The target is the starvation-inducible DNA-binding protein of an unclassified Rhizobium: MEEVWPEPKRITSGKKSTRLKVVETRNVAAALTGLIADFFALYLKTKNFRWHVSGSHFREYHLLLDEQSAQILAAVEPMAARVRKLGATTLRSVGHVARLQRLLDNDQHYLEPRQMIAELLDDNRQIVDLLREAYELCNDNGDFVSLNLISDFTDDAEGRAWVLLSITQDENDE

The starting binder is a nanobody: DVQLQASGGGSVQAGGSLRLSCVASQNVLSFEFVGWYRQVPGSQRERVALIVQRYRFYAGSVEGRFTISRDNAKNSIYLQMNNLKPEDSAVYYCRAKLERSYWGQGTQVTVSS

The two are predicted to dock like this:
């Protein structure tokens, strides 16, 4: 005689949650992975300009660009860890960064410091726009943890853009 | 409305020093940035020094010779100019940025060889 026992009752909410989470997790993880690629590209460009900025006032530009590049790089680990917590994989190589980045590289062999600052300003503004798009995606998918990270990085990027803008406004007069 | 009063200009021999002062009508830490500019008649105004947050920037021609600073207790912005050269002769203007730029009235610096 086979015993009759009740089936586990934990399934309904887990099942619904798993289906929604799988679709929403892929969307958020993909958005964060794209941002990581852009952050790596911006990090490298900021270091490129830091290494190549010249002239007699280069020390203050070195300080600025070192601090901004460090802030940009510091955002990568939290985003990568978040992608892993969502159950997804993320970037694996320099080639993967190159395929996913939306920011443009600049391999010009010479730029004046003001051209470097103007380009970084435009890039940081583009990063703000990309972060805002990801913010809306996270909000629409109910991922408040990712949304909190993106909010912090948006504030950071707006702060970077603000300093860069102040430098360029001085040179262009109001 | 912000007012800036520049002073400290004058005549000095090459190799000499001057300290420019700019007194603001409000707290100098409240500005987005502050700076010093100079202009020779017939030329565009040239930025000499800038403070944005803790970062200080200088024109290449004055690097190592000029130092910009600010003193919140005195609502003042300073430009210490050392090892002055005849090519440093100009009218010097302080600038403070808030919703728009506010400019001092200028102070003449004349360096004779």
């Amino acid at each position: 005689m086979e015993e009759v026992w009740p089936e586990p009752k934990r399934i309904t909410s887990g099942k619904k949650s798993t289906r929604l989470k799988v679709v929403e997790t892929r969307n958020v993880a993909a958005a964060l992975t794209g941002l990581i690629a852009d952050f790596f590209a911006l990090y490298l460009k900021t270091k490129n300009f830091r290494w190549h900025v010249s002239g007699s006032h280069f020390r203050e530009y070195h300080l600025l660009l070192d601090e901004q590049s460090a802030q940009i790089l510091a955002a990568v680990e939290p985003m990568a860890a978040r992608v892993r917590k969502l159950g997804a994989t993320t970037l694996r190589s320099v080639g993967h960064v190159a395929r996913l980045q939306r920011l443009l590289d600049n391999d010009q062999h010479y730029l004046e410091p003001r051209q470097m600052i103007a380009e970084l300003l435009d890039d940081n503004r583009q990063i703000v726009d990309l972060l805002r798009e990801a913010y809306e995606l996270c909000n629409d998918n109910g991922d408040f943890v990712s949304l909190n990270l993106i909010s912090d990085f948006t504030d950071d990027a707006e702060g970077r853009a603000w300093v860069l803008l102040s430098i360029t406004q001085d040179e262009n007069d109001e | 409305d912000v007012q800036l009063q520049a002073s400290g200009g004058g005549s000095v021999q090459a190799g000499g020093s001057l300290r420019l002062s700019c007194v603001a009508s409000q707290n100098v830490l409240s500005f987005e940035f502050v700076g010093w500019y100079r202009q020779v008649p017939g030329s565009q105004r040239e930025r000499v020094a800038l403070i944005v947050q803790r970062y200080r920037f200088y024109a290449g021609s004055v690097e190592g010779r000029f130092t910009i600073s600010r003193d919140n207790a005195k609502n003042s912005i300073y430009l210490q100019m050392n090892n002055l050269k005849p090519e440093d002769s100009a009218v010097y203007y302080c600038r403070a940025k808030l919703e728009r730029s506010y400019w001092g009235q200028g102070t003449q610096v004349t360096v004779s060889s």

The site spans two largely helical stretches of the target, Ser56 to Glu67 and Gly159 to Asp173, where hydrophobic side chains lie among acidic ones. The binder's CDR2 reaches across both, its CDR1 meets target Trp162 and Ser166, and its CDR3 lies by the target's acidic tail. Numbering is sequential along each chain and follows no antibody scheme. All structures and mutation effects here are computed, not measured.

Would Y55F, in CDR2, improve on the starting design?

Prediction: No, it is a setback. Binder Tyr55 rests against target Leu63, Leu64 and Val163 and hydrogen-bonds to Glu67. Phenylalanine lacks the hydroxyl, and the mutant has no reliable modelled pose, so that bond may matter in this starting context.

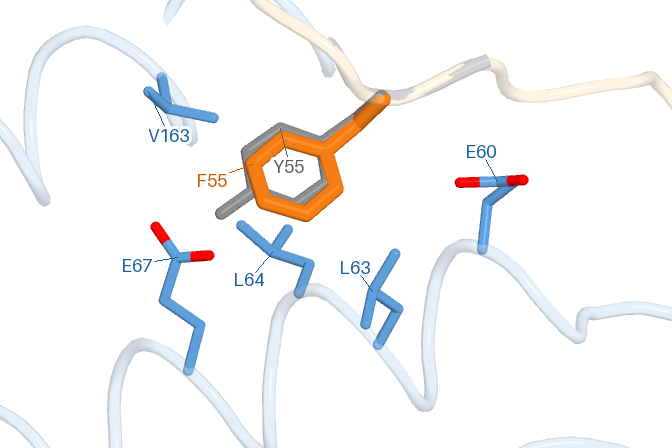
Y55F beside target Leu63, Leu64 and Glu67, with the old side chain gray, the new one orange and target residues blue. Here and below, any dashes link polar atoms that lie close in one sampled model; some don't hold up in repeat predictions, and the text doesn't count them.

After F57L, in CDR2, does the nanobody bind more or less tightly?

Prediction: Less tightly, it seems. Binder Phe57 touches target Glu60, Tyr61 and Ile167, linking both stretches. The mutant's placement is uncertain, but leucine may be too small to span them.

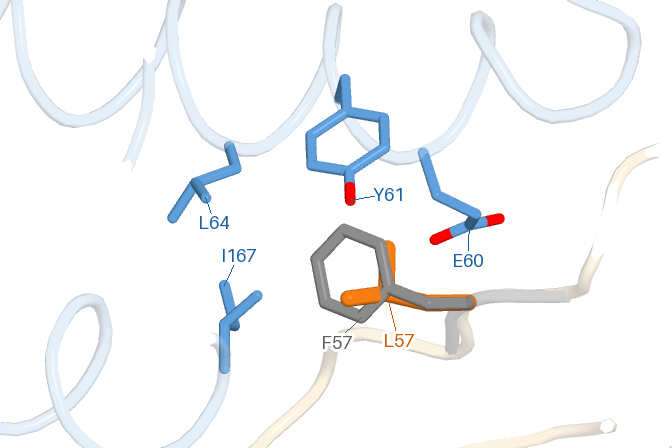
F57L, superimposed, with target Glu60, Tyr61 and Ile167.

Does binding go down with E32L and F33W in CDR1, L50M in CDR2 and K97S in CDR3?

Prediction: Yes, it goes down. The original residues meet target Trp162, Ser166, Ile167 and Glu174, respectively. Serine cannot keep the lysine's salt bridge, though no single mutation can be blamed.

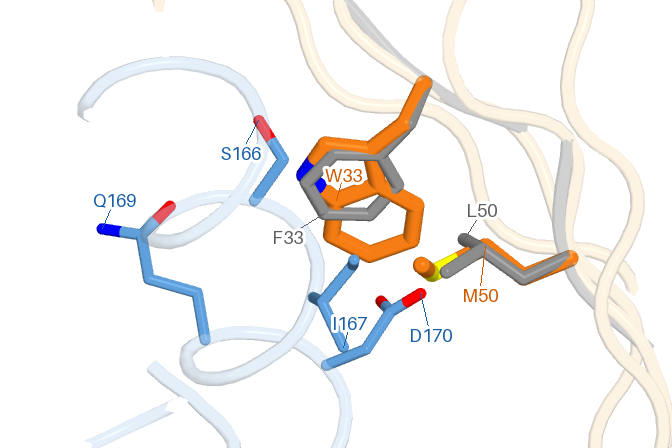
F33W and L50M, superimposed, with target Ser166 and Ile167.

Would adopting L50V, Y55Q, A59R and S101R give a better binder?

Prediction: No, a worse one. Binder Leu50 and Tyr55 cover hydrophobic target residues, Ala59 grazes target His57, and Ser101 hydrogen-bonds to target Glu174. Reduced hydrophobic coverage is one possible cause, but the new contacts are unresolved.

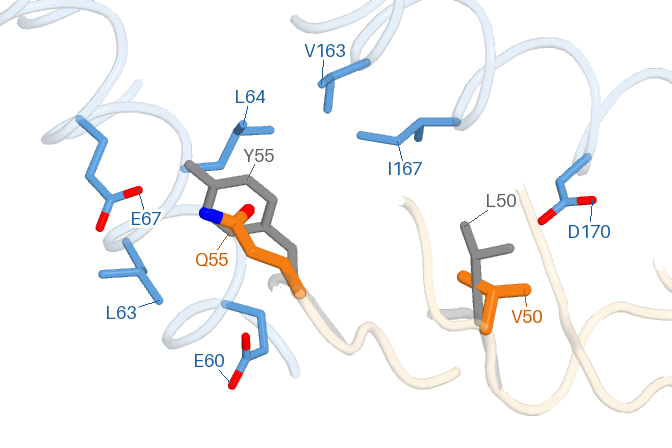
Y55Q and L50V, superimposed, with target Leu63, Leu64 and Ile167.

Do E32L, R56P, R95G and S101D tighten or loosen binding?

Prediction: They appear to loosen it. Binder Arg56 hydrogen-bonds through its backbone to target Glu60, and proline has no amide hydrogen to donate. The two CDR3 mutations also make the binder more negative near the acidic tail. Either could contribute.

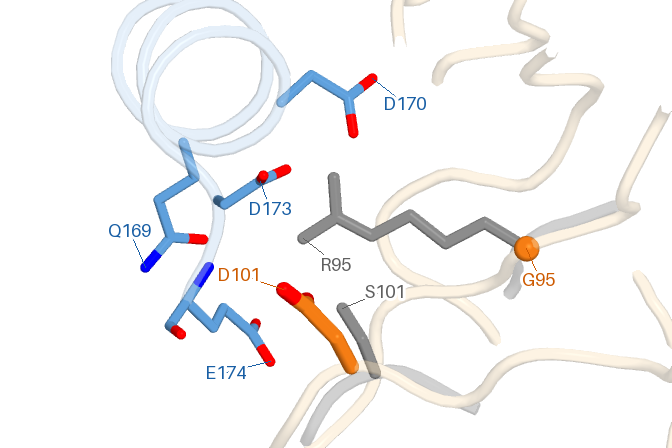
R95G and S101D, superimposed, with target Asp170, Asp173 and Glu174.

Does binding fall when L29S, in CDR1, accompanies Y55F?

Prediction: Yes, it falls. Binder Leu29 has no lasting target contact, and replacing it does not make up for Y55F, which again removes the hydroxyl that bonds to target Glu67.

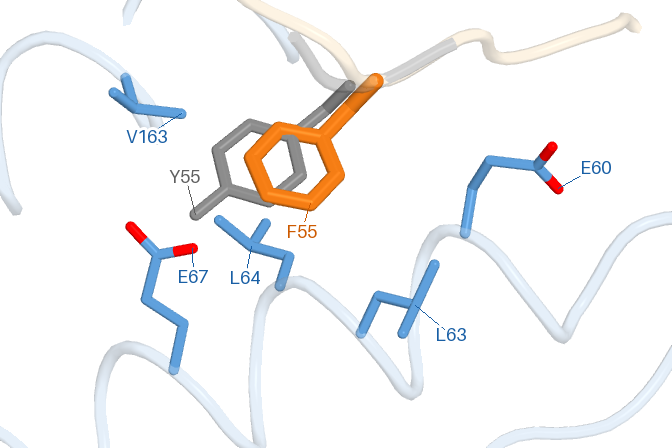
Y55F with target Leu63, Leu64 and Glu67.

Would Y58F, in CDR2, improve on the best design so far?

Prediction: No, it is a sideways move, and is not kept. Binder Tyr58 bonds to target His57 through its backbone, whereas Phe58 only brushes that residue. The hydroxyl seems dispensable.

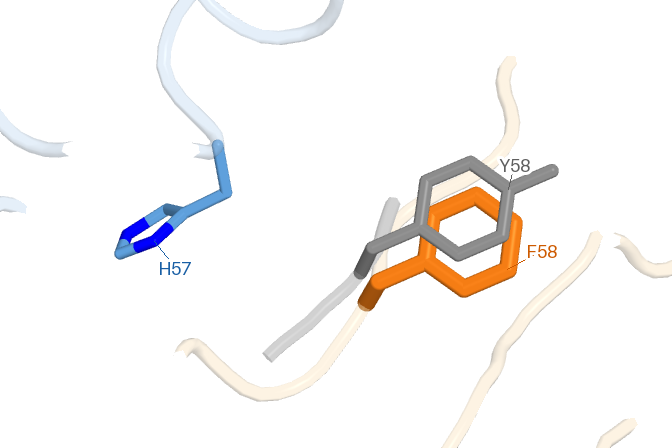
Y58F with target His57.

After F33L and K97T, is the target held more or less firmly?

Prediction: Less firmly, it seems. The mutant gives up an aromatic ring against target Ser166 and a salt bridge to target Glu174. It has no dependable pose, and the two effects cannot be separated.

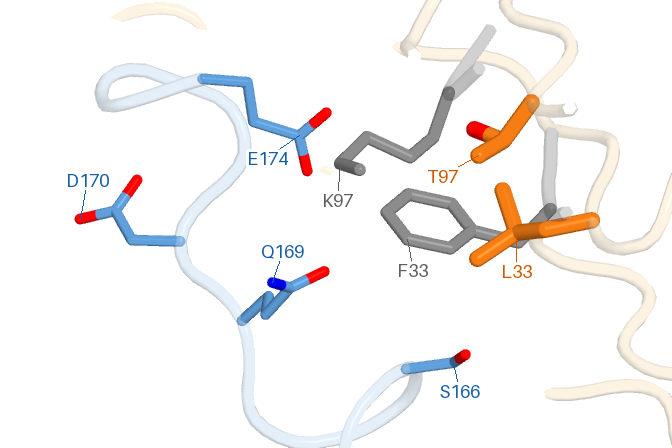
F33L and K97T with target Ser166 and Glu174.

Does binding drop with F31M, E32Y, R56I and R100G?

Prediction: Yes, it drops. Binder Glu32 lies against target Trp162, and Arg56 bonds to target Glu60. Binder Phe31 has no stable contact, and Arg100 only skims target Glu174. These contacts single out no cause.

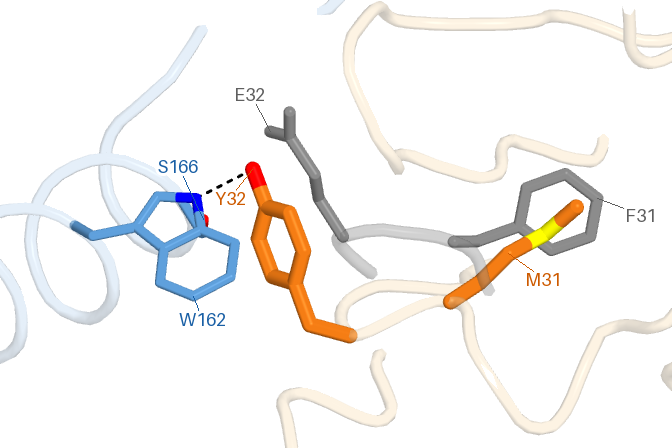
E32Y and F31M with target Trp162 and Ser166.

Would switching to the E32R and L50W mutant improve binding?

Prediction: Yes, by a large margin, and it becomes the best design so far. Binder Arg32 keeps the contact with target Trp162, while Trp50 replaces leucine's packing on target Ile167 with a hydrogen bond to its backbone. Arginine suits aromatic faces and tryptophan offers a ring NH, so either mutation could help.

Nearby, binder Phe33 shifts from target Ser166 to Trp162, which binder Gln53 leaves. Binder Val52 gains target Ile167, and binder Tyr55 moves its packing from target Glu67 to Glu60.

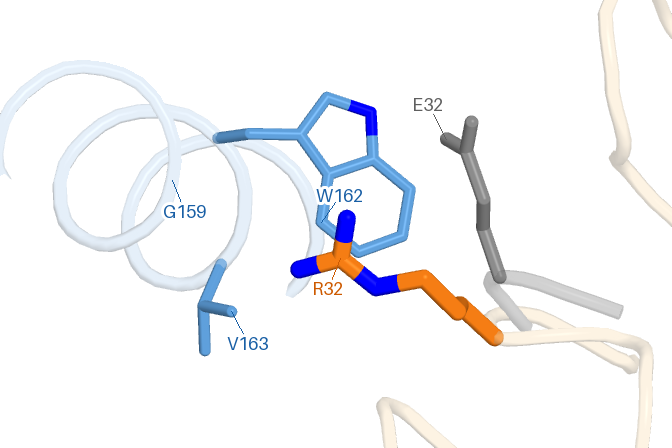
E32R, superimposed, with target Gly159, Trp162 and Val163.

With Y58W and K97R added, is binding stronger or weaker?

Prediction: Weaker, it seems. Binder Trp58 keeps the backbone bond to target His57 and adds packing there, while either residue at 97 only grazes the tail. Binder Arg56 gains a backbone bond to target Glu60, but binder Tyr55 and Glu63 lose contacts with target Glu60 and Ser56, respectively. Those losses may outweigh the gains.

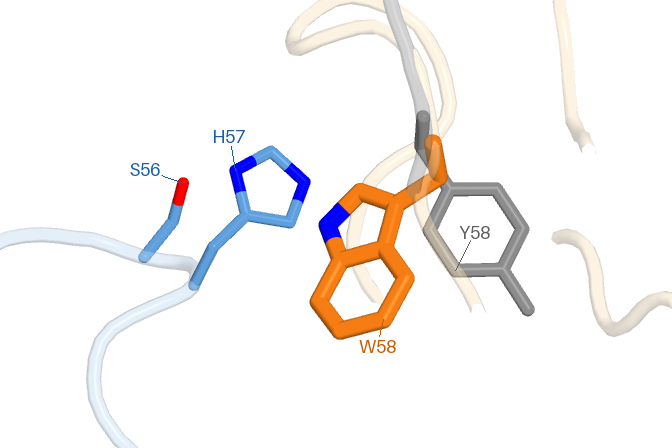
Y58W with target Ser56 and His57.

Does binding decline after R32N, R54Y, Y55Q and S101T?

Prediction: Yes, steeply. Binder Arg32 contacts target Trp162, Arg54 forms a salt bridge with target Glu67, Tyr55 covers target Leu63 and Leu64, and Ser101 bonds to target Asp173. Disturbing them together leaves no trustworthy pose and no clear culprit.

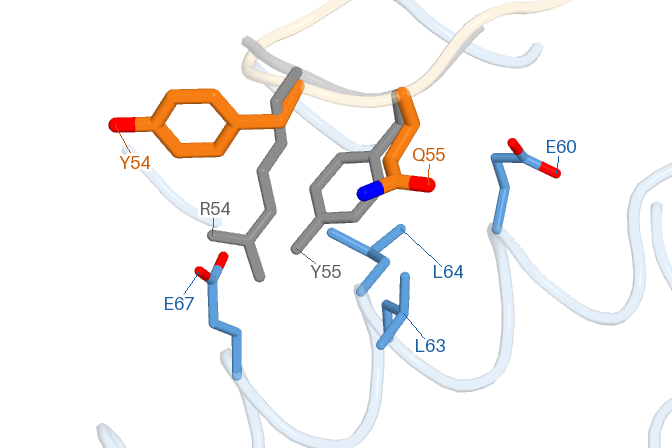
Y55Q and R54Y, superimposed, with target Leu63, Leu64 and Glu67.

Would R95H, in CDR3, be an improvement?

Prediction: No, a large setback. In the best design so far, binder Arg95 forms salt bridges with target Asp170 and Asp173 and bonds to the backbone of Glu171. Histidine, shorter and mostly neutral, probably cannot do the same.

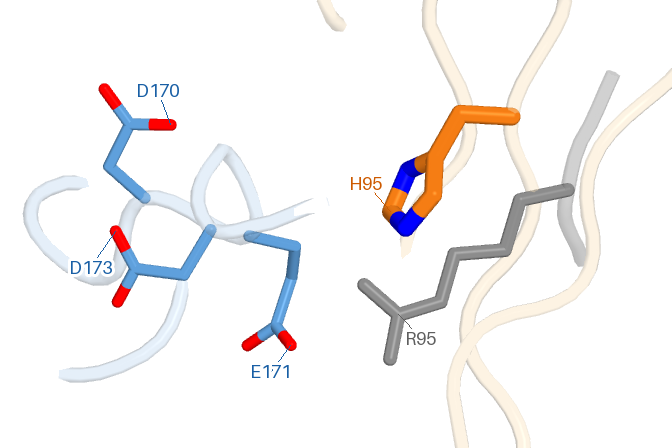
R95H with target Asp170, Glu171 and Asp173.

After F57Q, does the nanobody bind more or less tightly?

Prediction: Far less tightly, it seems. Binder Phe57 now sits among target His57, Glu60, Tyr61 and Ile167. Flexible, polar glutamine is probably a poor substitute for its broad nonpolar face.

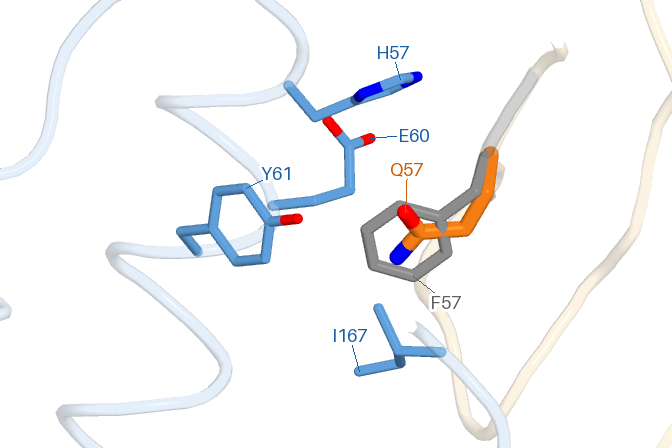
F57Q, superimposed, with target His57, Tyr61 and Ile167.

Does binding go down with Q53E, in CDR2?

Prediction: No, it goes up, and the mutation is carried forward. Binder Glu53 touches target Val163 as glutamine does, but brings a negative charge close to target Glu67. That would normally be unfavorable, so the contacts do not explain the gain.

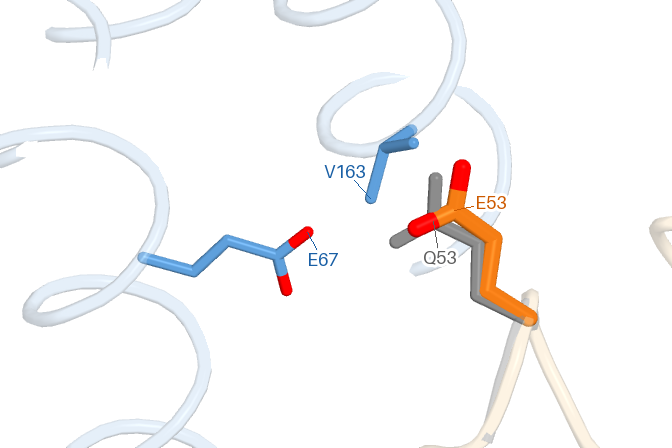
Q53E with target Glu67 and Val163.

Would F57L improve this updated design?

Prediction: No, it is a major step back. Leucine is hydrophobic, yet the mutant cannot be placed with confidence. The ring's size and shape against target His57, Tyr61 and Ile167 probably matter too.

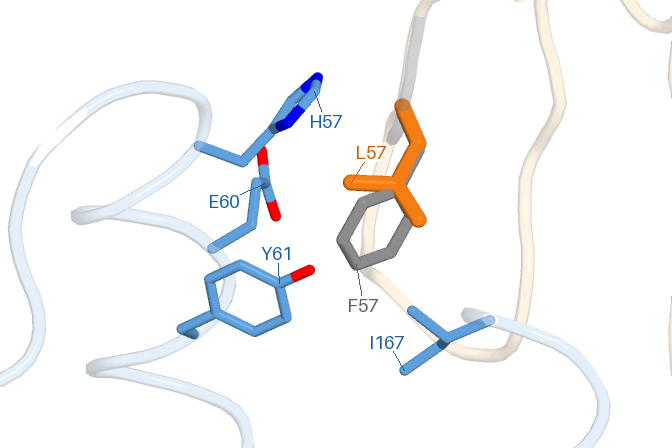
F57L, superimposed, with target His57, Tyr61 and Ile167.

After F33Y, Y55F, R56H and E99R, is binding stronger or weaker?

Prediction: Stronger, it seems, and all four mutations are kept. Binder Tyr33 stays on target Trp162, and His56 preserves the backbone bond to target Glu60. Binder Phe55 still covers target Leu63 and Leu64 but loses the bond to Glu67, a loss apparently tolerated or offset here. Binder Arg99, in CDR3, has no steady contact, like the glutamate it replaces, though its charge may suit the acidic site. No one mutation can take the credit.

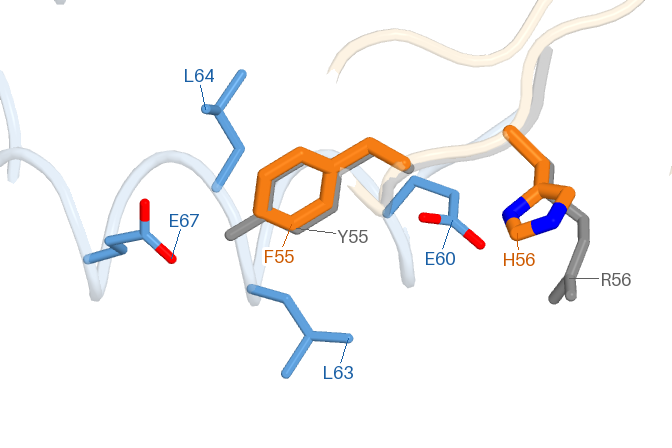
Y55F and R56H with target Glu60, Leu63, Leu64 and Glu67.

The best design overall carries E32R, F33Y, L50W, Q53E, Y55F, R56H and E99R, has a confidently modelled interface, and is predicted to bind far better than the start: DVQLQASGGGSVQAGGSLRLSCVASQNVLSFRYVGWYRQVPGSQRERVAWIVERFHFYAGSVEGRFTISRDNAKNSIYLQMNNLKPEDSAVYYCRAKLRRSYWGQGTQVTVSS

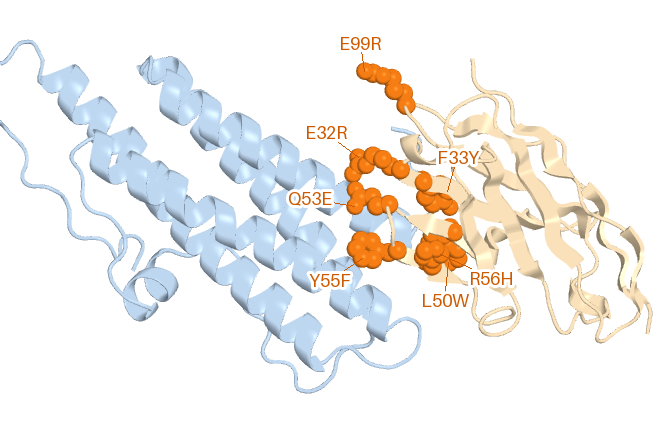
The final complex, with the target pale blue, the binder pale orange and side chains that differ from the start as orange spheres.

For this target, the predictions favor a hydrophobic CDR2 center flanked by positive charges. The binder's Phe57 and Val52 cover target Tyr61, Val163 and Ile167 between them, and an aromatic ring at binder position 55 covers target Leu63 and Leu64. Binder Arg54 pairs with target Glu67, and Arg95 is favored near the acidic tail, although its salt bridges are not evident in the final model. Binder Arg32 on target Trp162 and Trp50 at the target's Ile167 backbone are favored as a pair, and binder Glu53 helps for reasons that remain unclear.

Binder positions 56 and 58 bond through their backbones and accept some substitutions. The predictions argue against leucine or glutamine at 57, histidine at 95, and removing the Tyr55 hydroxyl from the otherwise unchanged starting design.